# Tuning a helical minibinder against a Nocardia Rv3651-like protein

The target, an Rv3651-like N-terminal domain-containing protein from Nocardia: MCITRKVKAARTPWTVVETLDPAVDPTVVSHGGVGRDFVVLERFLQRAINAARMGTAITPDSVSRHIVATRDRGEPTNALFGQGKNKWVLHTLPVMGPQNRVHGVQFWLGPVDEDPPEPHRVTGVTWDLPNKLVHLTADCTRMSGTPDEKFTPELPLAMFWRSTTRFDHHEAVFNLLYNPHPHGRLQSTGTVQHADGHEMLWQATIRARHDHEAIGAWALLEDLTSDAARPLHPTLEQEAFREYHRTAGTYLGVVHIADGTVVTWLTDPPPWIDWNHAPDEIFPPEDRARLATAVAPDEGVVRALNHEMGYTPTRIVLSPYRGCRGKRLAIGQFFRADDAPAHGRDYHANLQHRKPNPNER

The starting 73-residue binder: MDIYFSIVLIRLMSEMSDGDKITEEELDRARRALIEVYGLDPDDPEDRKILEELLALFLDIYERVIERRKERR

This is the structural model for those sequences.
């Protein structure tokens, strides 16, 4: 008996299209779990149709109309193209962002006799700068492994970053958000820790929105983790920076001065403050107003919401921050104001006068 | 904020080998870097005491980072 081994055919993959800004044409941002750098949709479709020899029954425009229909209606479509033995199926699925807005469309265009694989894990997110929040979807929570009952539809800006274990492009994000230009966009990857402790590679695709409908950014977050695309671990120096500041009891964040908000933590957040609240609830209005008038370098004391529904006096020392153009951001060091300075953890207090350092970090 | 120690720490950690233990060469490099950045006089007994405290802190941080990496494996 002679048995020949058949080679397993590759399955037709899903494609993710971003539709983050209605003023610009949609672009392809991933295909088969591999990131793509804002590829023009029409060009992508023409290449795919030609490569699969789909003939004249399918055009980029006919496929694009279904993708746009899904974007506009927030509903899937299914379409059949071709005749006889040359039939093709198009499936389109909306990628939802917060507030029932469509942030993208993923589609599958393949032979009628092939079953599509599982769609990509991708969802929308919105940076809402006037309200100082990031709006999330339930899918974002599920992708992180967080239980459904812990889903919140919004987080303060700095708390959004807490599950990210490596991301090397904070300055590009800050400039996209706080120094926007027309059609500003960014695509980047980062390492995100799942609730069970394993690490994932996520791609963020972000467009700045500064129009009559939105001030901030609209984004897609996609899990691209695979055998071929593994997340990067923090570097030794990144881990050491965090460990030193944990040992020293140092709490550093990037602060937007005018808003009185923390944009991201460079260290762990100060443990005496309950950061799981809207920024307006963490500091009383009069304290936020004083902070908003600061010009780095500066310092002051504010009351900060603690974990016992009260306030703990907190001293904030602001230093200039160079990672964003202009003077809107500062480095804030947070101290519990009712404590003496943590001298035992600051091994260098008596040495600071020995060598001047022109750089501030 | 103590930027001197952070500067030395970042520099030294970026130069470490792939091993799980600090080498004698790496330890000597750390000692020299701490002397240089802090302007210490190795002949001054008080500065030697400061150097030993800074080196102990560096080693403690190094070992904590290495242990966290082992737990991820």
């Amino acid at each position: 008996m002679c048995i020949t081994r058949k080679v397993k055919a590759a399955r037709t993959p899903w494609t993710v299209v971003e539709t983050l800004d209605p003023a610009v044409d949609p672009t392809v941002v991933s295909h088969g779990g591999v990131g793509r750098d804002f590829v023009v949709l029409e060009r992508f479709l023409q290449r795919a149709i030609n490569a699969a020899r789909m003939g004249t029954a399918i055009t980029p425009d006919s496929v694009s109309r279904h993708i746009v229909a899904t974007r506009d209606r927030g509903e899937p479509t299914n379409a059949l193209f071709g005749q006889g033995k040359n039939k093709w199926v198009l499936h389109t699925l909306p990628v939802m962002g917060p507030q029932n807005r469509v942030h993208g469309v993923q589609f599958w265009l393949g032979p009628v006799d092939e079953d599509p694989p599982e769609p990509h894990r991708v969802t929308g997110v919105t940076w809402d700068l006037p309200n100082k929040l990031v709006h999330l979807t339930a899918d974002c929570t599920r992708m992180s492994g967080t239980p459904d009952e812990k889903f919140t539809p919004e987080l303060p800006l700095a708390m959004f970053w807490r599950s990210t274990t490596r991301f090397d492009h904070h300055e590009a994000v800050f400039n996209l958000l706080y120094n926007p230009h027309p059609h500003g966009r960014l695509q980047s990857t980062g390492t995100v820790q799942h609730a069970d402790g394993h690490e994932m590679l996520w791609q963020a695709t972000i467009r700045a929105r500064h129009d009559h409908e939105a001030i901030g950014a609209w984004a897609l977050l996609e899990d691209l983790t695979s055998d071929a695309a593994r997340p990067l671990h923090p570097t030794l120096e990144q881990e050491a920076f965090r460990e030193y500041h944990r040992t020293a009891g140092t709490y550093l964040g990037v602060v937007h001065i005018a808003d009185g908000t923390v944009v991201t933590w460079l260290t762990d957040p100060p443990p005496w403050i309950d950061w799981n609240h809207a920024p307006d609830e963490i500091f009383p209005p009069e304290d936020r107003a004083r902070l908003a008038t600061a010009v780095a370098p500066d310092e002051g004391v504010v009351r900060a919401l603690n974990h016992e529904m009260g306030y703990t006096p907190t001293r904030i020392v602001l230093s200039p921050y160079r990672g964003c153009r202009g003077k809107r951001l500062a480095i804030g060091q947070f101290f519990r104001a009712d404590d003496a300075p943590a001298h035992g953890r600051d091994y260098h207090a008596n040495l600071q006068h020995r060598k001047p350092n022109p750089n501030e970090r | 904020m103590d930027i001197y120690f952070s500067i030395v720490l970042i520099r030294l950690m970026s130069e470490m080998s792939d091993g799980d233990k600090i080498t004698e060469e790496e330890l000597d490099r750390a000692r020299r870097a701490l002397i240089e950045v802090y302007g210490l006089d190795p002949d001054d007994p008080e500065d030697r005491k400061i150097l030993e405290e800074l080196l102990a802190l560096f080693l403690d941080i190094y070992e904590r980072v290495i242990e966290r990496r082992k737990e991820r494996r």

The site centers on a target helix, where Leu236, Ala240, Phe241 and Tyr244 offer nonpolar surface beside Glu237, Glu239 and Glu243. A second patch runs from Tyr347 to Pro356. The binder engages these mainly through helices 1 and 3. Below, residues numbered up to 73 are the binder's, and higher numbers are the target's.

All structures and binding effects here are computed, not measured. Each design is compared with the parent sequence, meaning the best one so far.

## F5Y

Phe5, in helix 1, rests against the target's Tyr244. F5Y is predicted to yield a much looser binder. No reliable pose emerges, so I can only infer that the added hydroxyl is hard to accommodate.

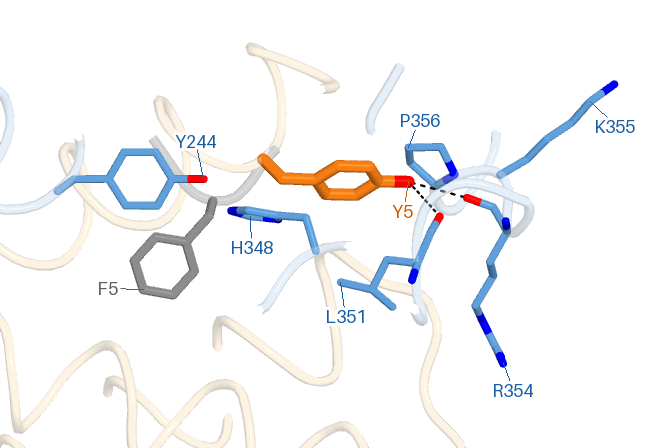
F5Y near Tyr244, His348 and Leu351, with the old side chain gray, the new one orange and target residues blue. In every panel, a dashed line is a polar contact in that particular model; the text follows the consensus of the predictions, so the two can differ.

## L40Y

Leu40 sits in a loop and grazes Arg354. In short, L40Y sends predicted binding downward. The complex has no dependable placement, and such a faint original contact doesn't explain why.

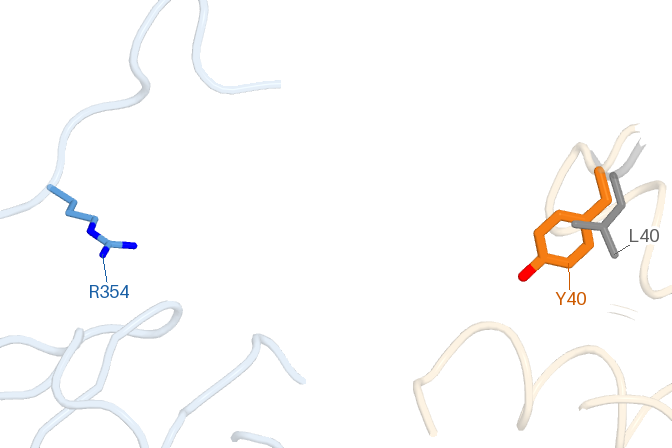
L40Y beside the target's Arg354.

## I61L

Ile61, in helix 3, nestles against Ala240, Glu243 and Tyr244. Carrying I61L, the binder is expected to interact far more weakly than the parent sequence. Its pose is uncertain. Leucine is equally large and greasy but branches differently, so shape probably matters here.

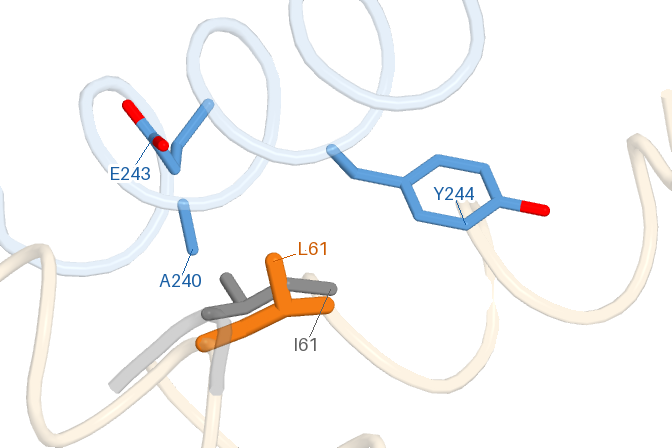
I61L among the target's Ala240, Glu243 and Tyr244.

## F5A

This substitution removes the ring that meets Tyr244. My read of the prediction for F5A: probably a large loss in affinity, again without a trustworthy pose. With both alanine and tyrosine faring badly, the position seems to need a plain nonpolar ring.

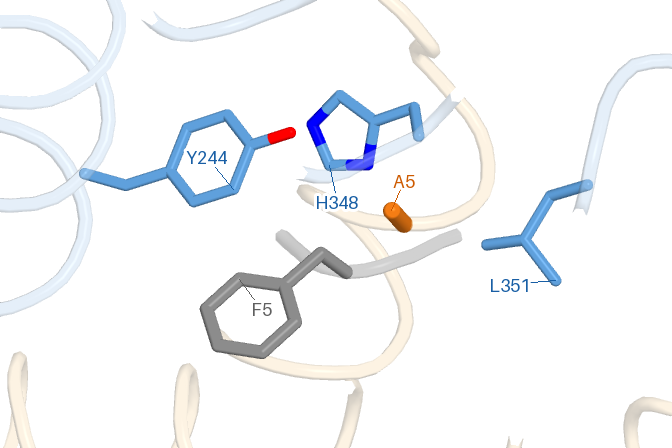
F5A near the target's Tyr244, His348 and Leu351.

## Y4M and I7Y

In helix 1, Tyr4 leans on Pro356 and Ile7 brushes Arg361. Together, Y4M and I7Y yield a tighter binder in the model, and both are kept. Met4 lies against His348, while Tyr7 finds no lasting partner. Flexible methionine may settle more easily into this patch, but neither substitution is tested alone.

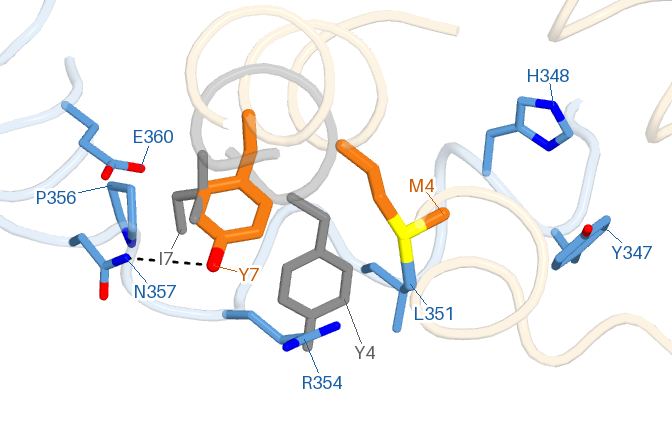
Y4M and I7Y with the target's His348, Leu351, Pro356 and Glu360.

## M16I

Met16, in the loop after helix 1, only just reaches Leu236. With M16I, computed binding moves upward, and the parent sequence takes on the substitution.

Ile16 now sits against Leu236, and the binder's Tyr62 and Val65 join it there. Val65 also reaches Glu243. This small hydrophobic cluster plausibly outweighs losing the Arg64–Glu243 salt bridge and Arg72's contact with His233.

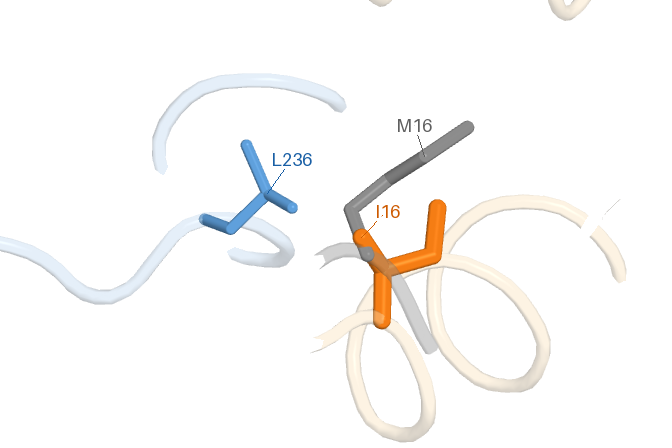
M16I next to the target's Leu236.

## I10F and L57K

Ile10, in helix 1, touches Glu237 and Phe241, while Leu57 in helix 3 skims Tyr244. Carrying I10F and L57K, the binder forms a weaker predicted interaction than the parent sequence.

The pose moves: Phe10 keeps only Glu237, and Lys57 lies along Tyr244. A rigid ring at 10 or a charge at 57 could be responsible.

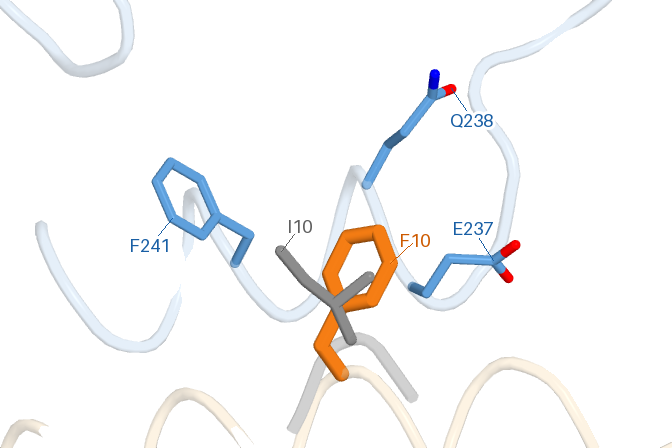
I10F near the target's Glu237, Gln238 and Phe241.

## F5Y on the Ile16 parent

Phe5 still contacts Tyr244 in this background. Here the prediction for F5Y reads as a probable loss in affinity.

The binder shifts, and Tyr5 meets His348, Leu351 and Gln352, hydrogen-bonding to the Arg354 backbone. Despite other new contacts, the Asp2–Tyr244 and Ser6–His245 hydrogen bonds disappear, as does Leu9's contact with Ala240. Satisfying the hydroxyl seems to pull helix 1 out of its seat.

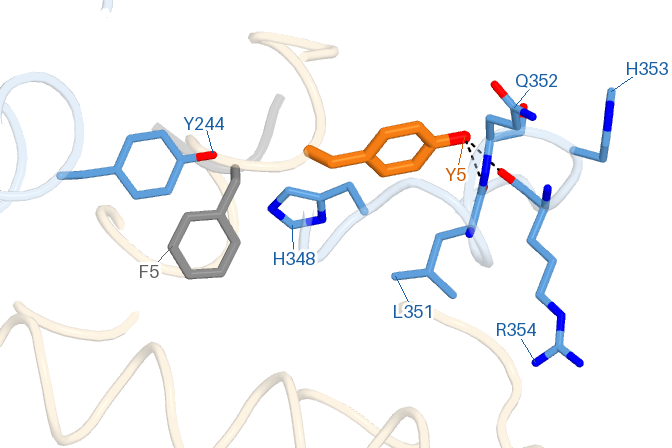
F5Y with the target's Tyr244, His348, Leu351, Gln352 and Arg354.

## S6H

Ser6, in helix 1, hydrogen-bonds to His245. S6H gives what is modelled as a far looser binder. His6 lies against Phe241 instead, the pose changes, and Ser14 leaves Glu237. The helices probably approach too closely here for an imidazole ring.

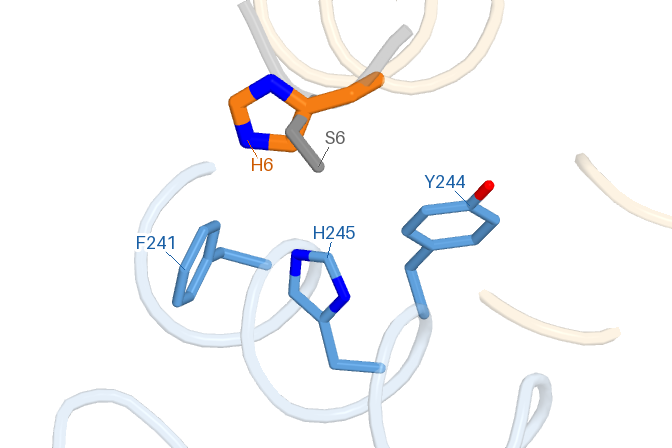
S6H among the target's Phe241, Tyr244 and His245.

## D2S and L9H

In helix 1, Asp2 hydrogen-bonds to Tyr244, and Leu9 covers Ala240 and Tyr244. For D2S with L9H, the predicted direction of binding is steeply down.

Neither new residue holds a contact, and Phe5 loses Tyr244 as the binder moves. Shortening a hydrogen-bond acceptor and putting a polar ring on nonpolar surface could each hurt; this design can't separate them.

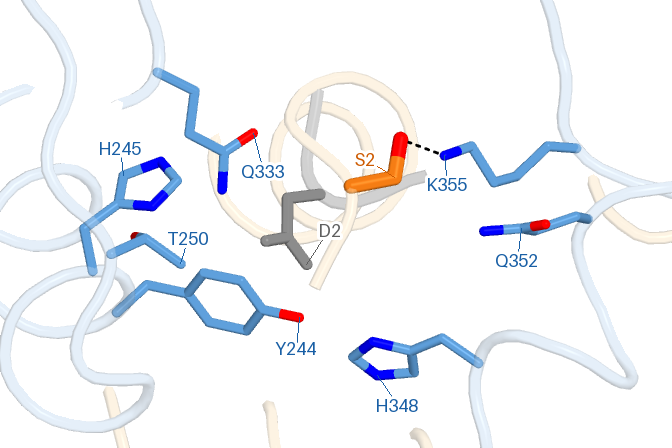
D2S near the target's Tyr244, His245, Thr250 and His348.

## M1S

Met1, at the binder's N terminus, lightly touches Leu351. With M1S, the interaction is expected to be stronger than the parent sequence's, so Ser1 stays.

Serine makes no persistent contact itself. The pose adjusts, bringing Arg68 against Glu243 and taking Ser14 off Glu237. These contacts don't clearly explain the gain.

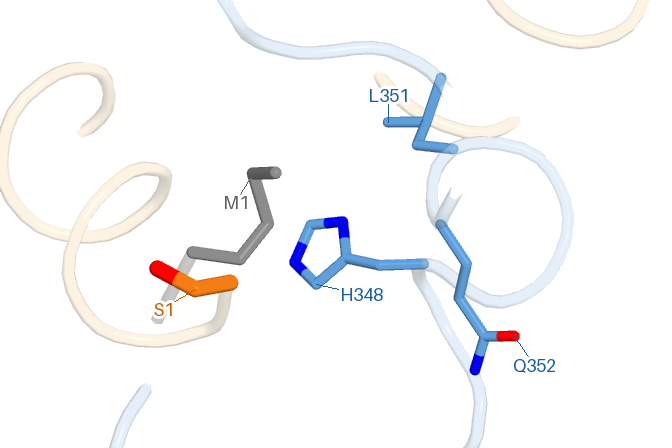
M1S near the target's His348, Leu351 and Gln352.

## R69G

Arg69, late in helix 3, lies along Glu239, forms a salt bridge with it and hydrogen-bonds to the Pro234 backbone. Going by the model, R69G probably costs a great deal of affinity.

Gly69 makes none of those contacts, and Tyr62 loses Leu236, although the Arg64–Glu243 salt bridge returns. Glycine likely both removes an anchor and loosens the helix.

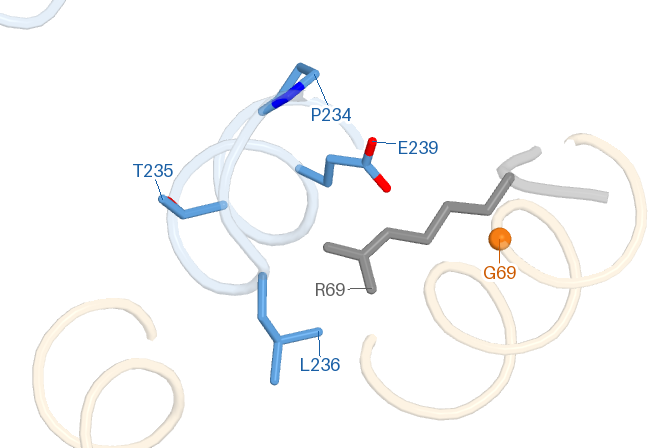
R69G beside the target's Pro234, Leu236 and Glu239.

## F5Y on the Ser1 parent

Phe5 remains against Tyr244 after the N-terminal substitution. Applied here, F5Y yields a looser predicted binder.

In the shifted pose, Tyr5 reaches His348, Lys355 and Pro356. Ile10 gains Ala240 and Tyr244, but the same Asp2, Ser6 and Leu9 contacts vanish as before. That supports the idea that tyrosine unseats helix 1.

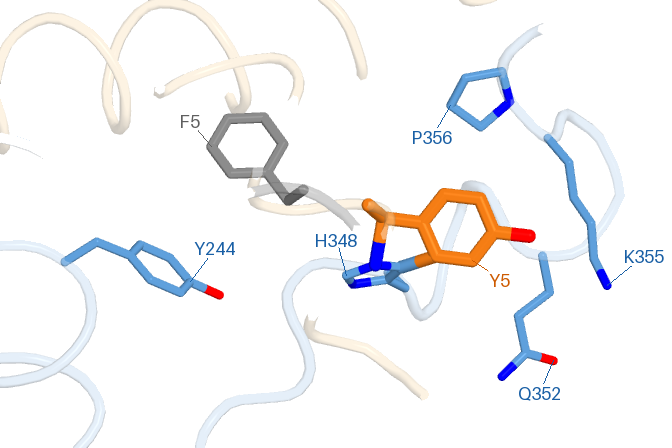
F5Y with the target's Tyr244, His348, Lys355 and Pro356.

## R68K and R69E

Arg68, in helix 3, forms a salt bridge with Glu243 while lying near the like-charged Arg246. Arg69 holds Glu239 and the Pro234 backbone. The upshot of R68K with R69E is a sharp fall in computed binding.

No convincing pose remains. I suspect repulsion between Glu69 and Glu239, on top of losing the arginine, though Lys68 may contribute.

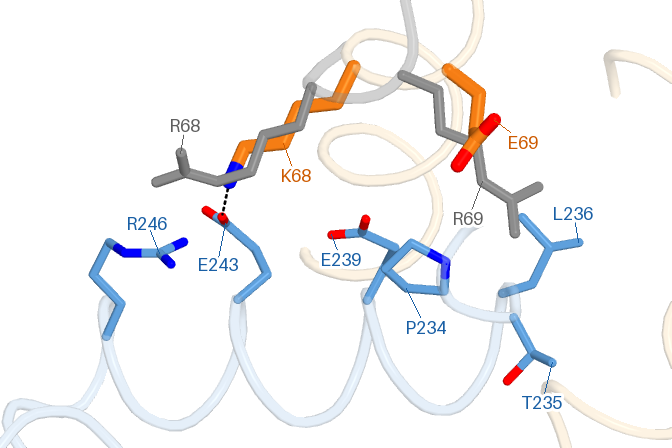
R68K and R69E facing the target's Pro234, Glu239, Glu243 and Arg246.

## I61F

Ile61 still fills the space by Ala240, Glu243 and Tyr244. Carrying I61F, the binder has a much weaker predicted interaction than the parent sequence, and no well-defined pose. Taken with leucine, this suggests a snug spot that suits isoleucine's particular shape.

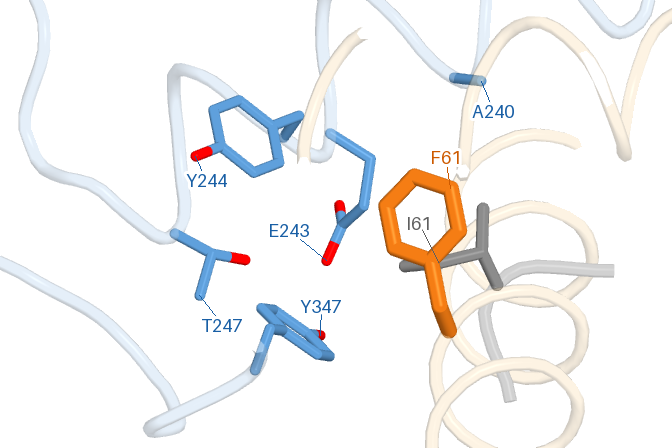
I61F among the target's Ala240, Glu243, Tyr244 and Tyr347.

## I10M

Ile10 sits against Glu237 and Phe241. My read of the calculation for I10M: probably a gain in affinity, and it enters the parent sequence.

Met10 keeps both partners, and Asp2 gains a hydrogen bond to His348. An unbranched, flexible nonpolar chain may follow this surface better and let helix 1 settle.

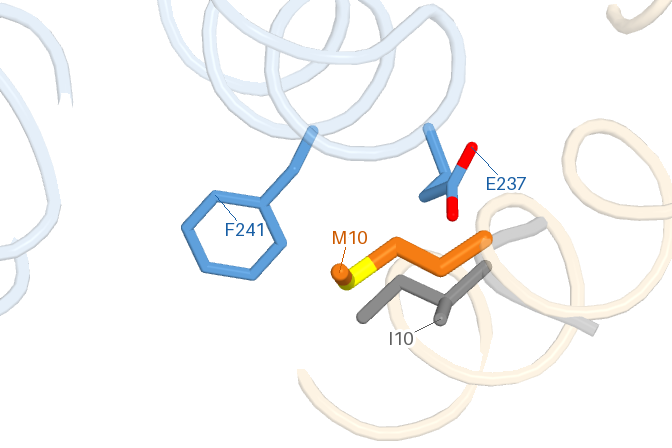
I10M against the target's Glu237 and Phe241.

## M10Q and M13F

Met10 touches Glu237 and Phe241, and one turn along, Met13 covers Leu236, Glu237 and Ala240. M10Q with M13F is predicted to yield a looser binder.

Both new residues keep those partners, but Leu9 loses Ala240. Glutamine may be too polar for Phe241, or Phe13 may wedge the helices apart.

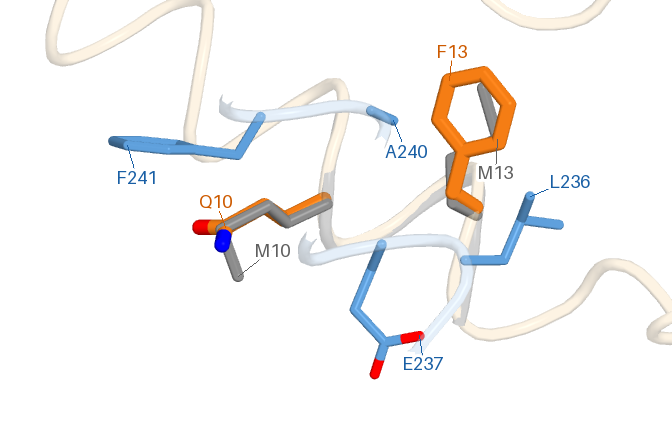
M10Q and M13F with the target's Leu236, Glu237, Ala240 and Phe241.

## The resulting binder

The best design carries M1S, Y4M, I7Y, I10M and M16I. It is predicted to bind far better than the starting binder, with a confidently modelled interface.

Its sequence: SDIMFSYVLMRLMSEISDGDKITEEELDRARRALIEVYGLDPDDPEDRKILEELLALFLDIYERVIERRKERR

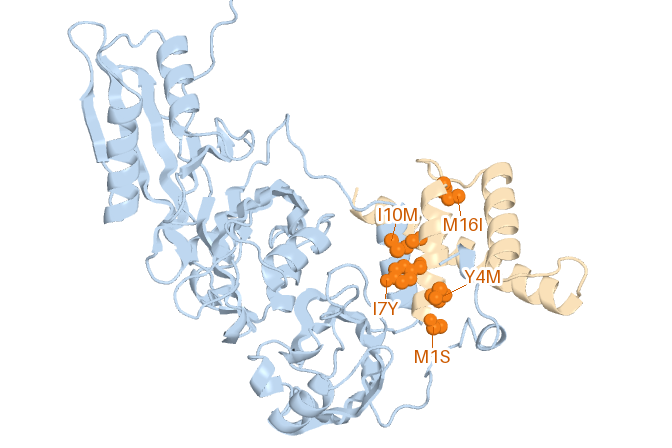
The final complex, with the target pale blue, the binder pale orange and side chains that differ from the start as orange spheres.

## What this target wants

The predictions favor close nonpolar coverage of the target helix from Leu236 to Tyr244. That means phenylalanine at binder position 5, isoleucine at 61, flexible methionine at 10, and isoleucine at 16 to cluster with Tyr62 and Val65 around Leu236. Leu9 and Met13 belong to this core too, though they are only substituted in pairs.

Around the core, the models favor a small hydrogen-bonding residue at 6 for His245 and arginine at 69 for Glu239. Asp2 bonds to Tyr244 and His348, Arg68 pairs with Glu243, and Asp47 with Arg354. Serine at 1 is preferred to methionine, and Met4 with Tyr7 is favored as a pair.

The predictions argue against tyrosine or alanine at 5, bulk at 6, tyrosine at 40, leucine or phenylalanine at 61, and giving up the arginine at 69. Even a conservative-looking substitution can be costly where the modelled fit is close.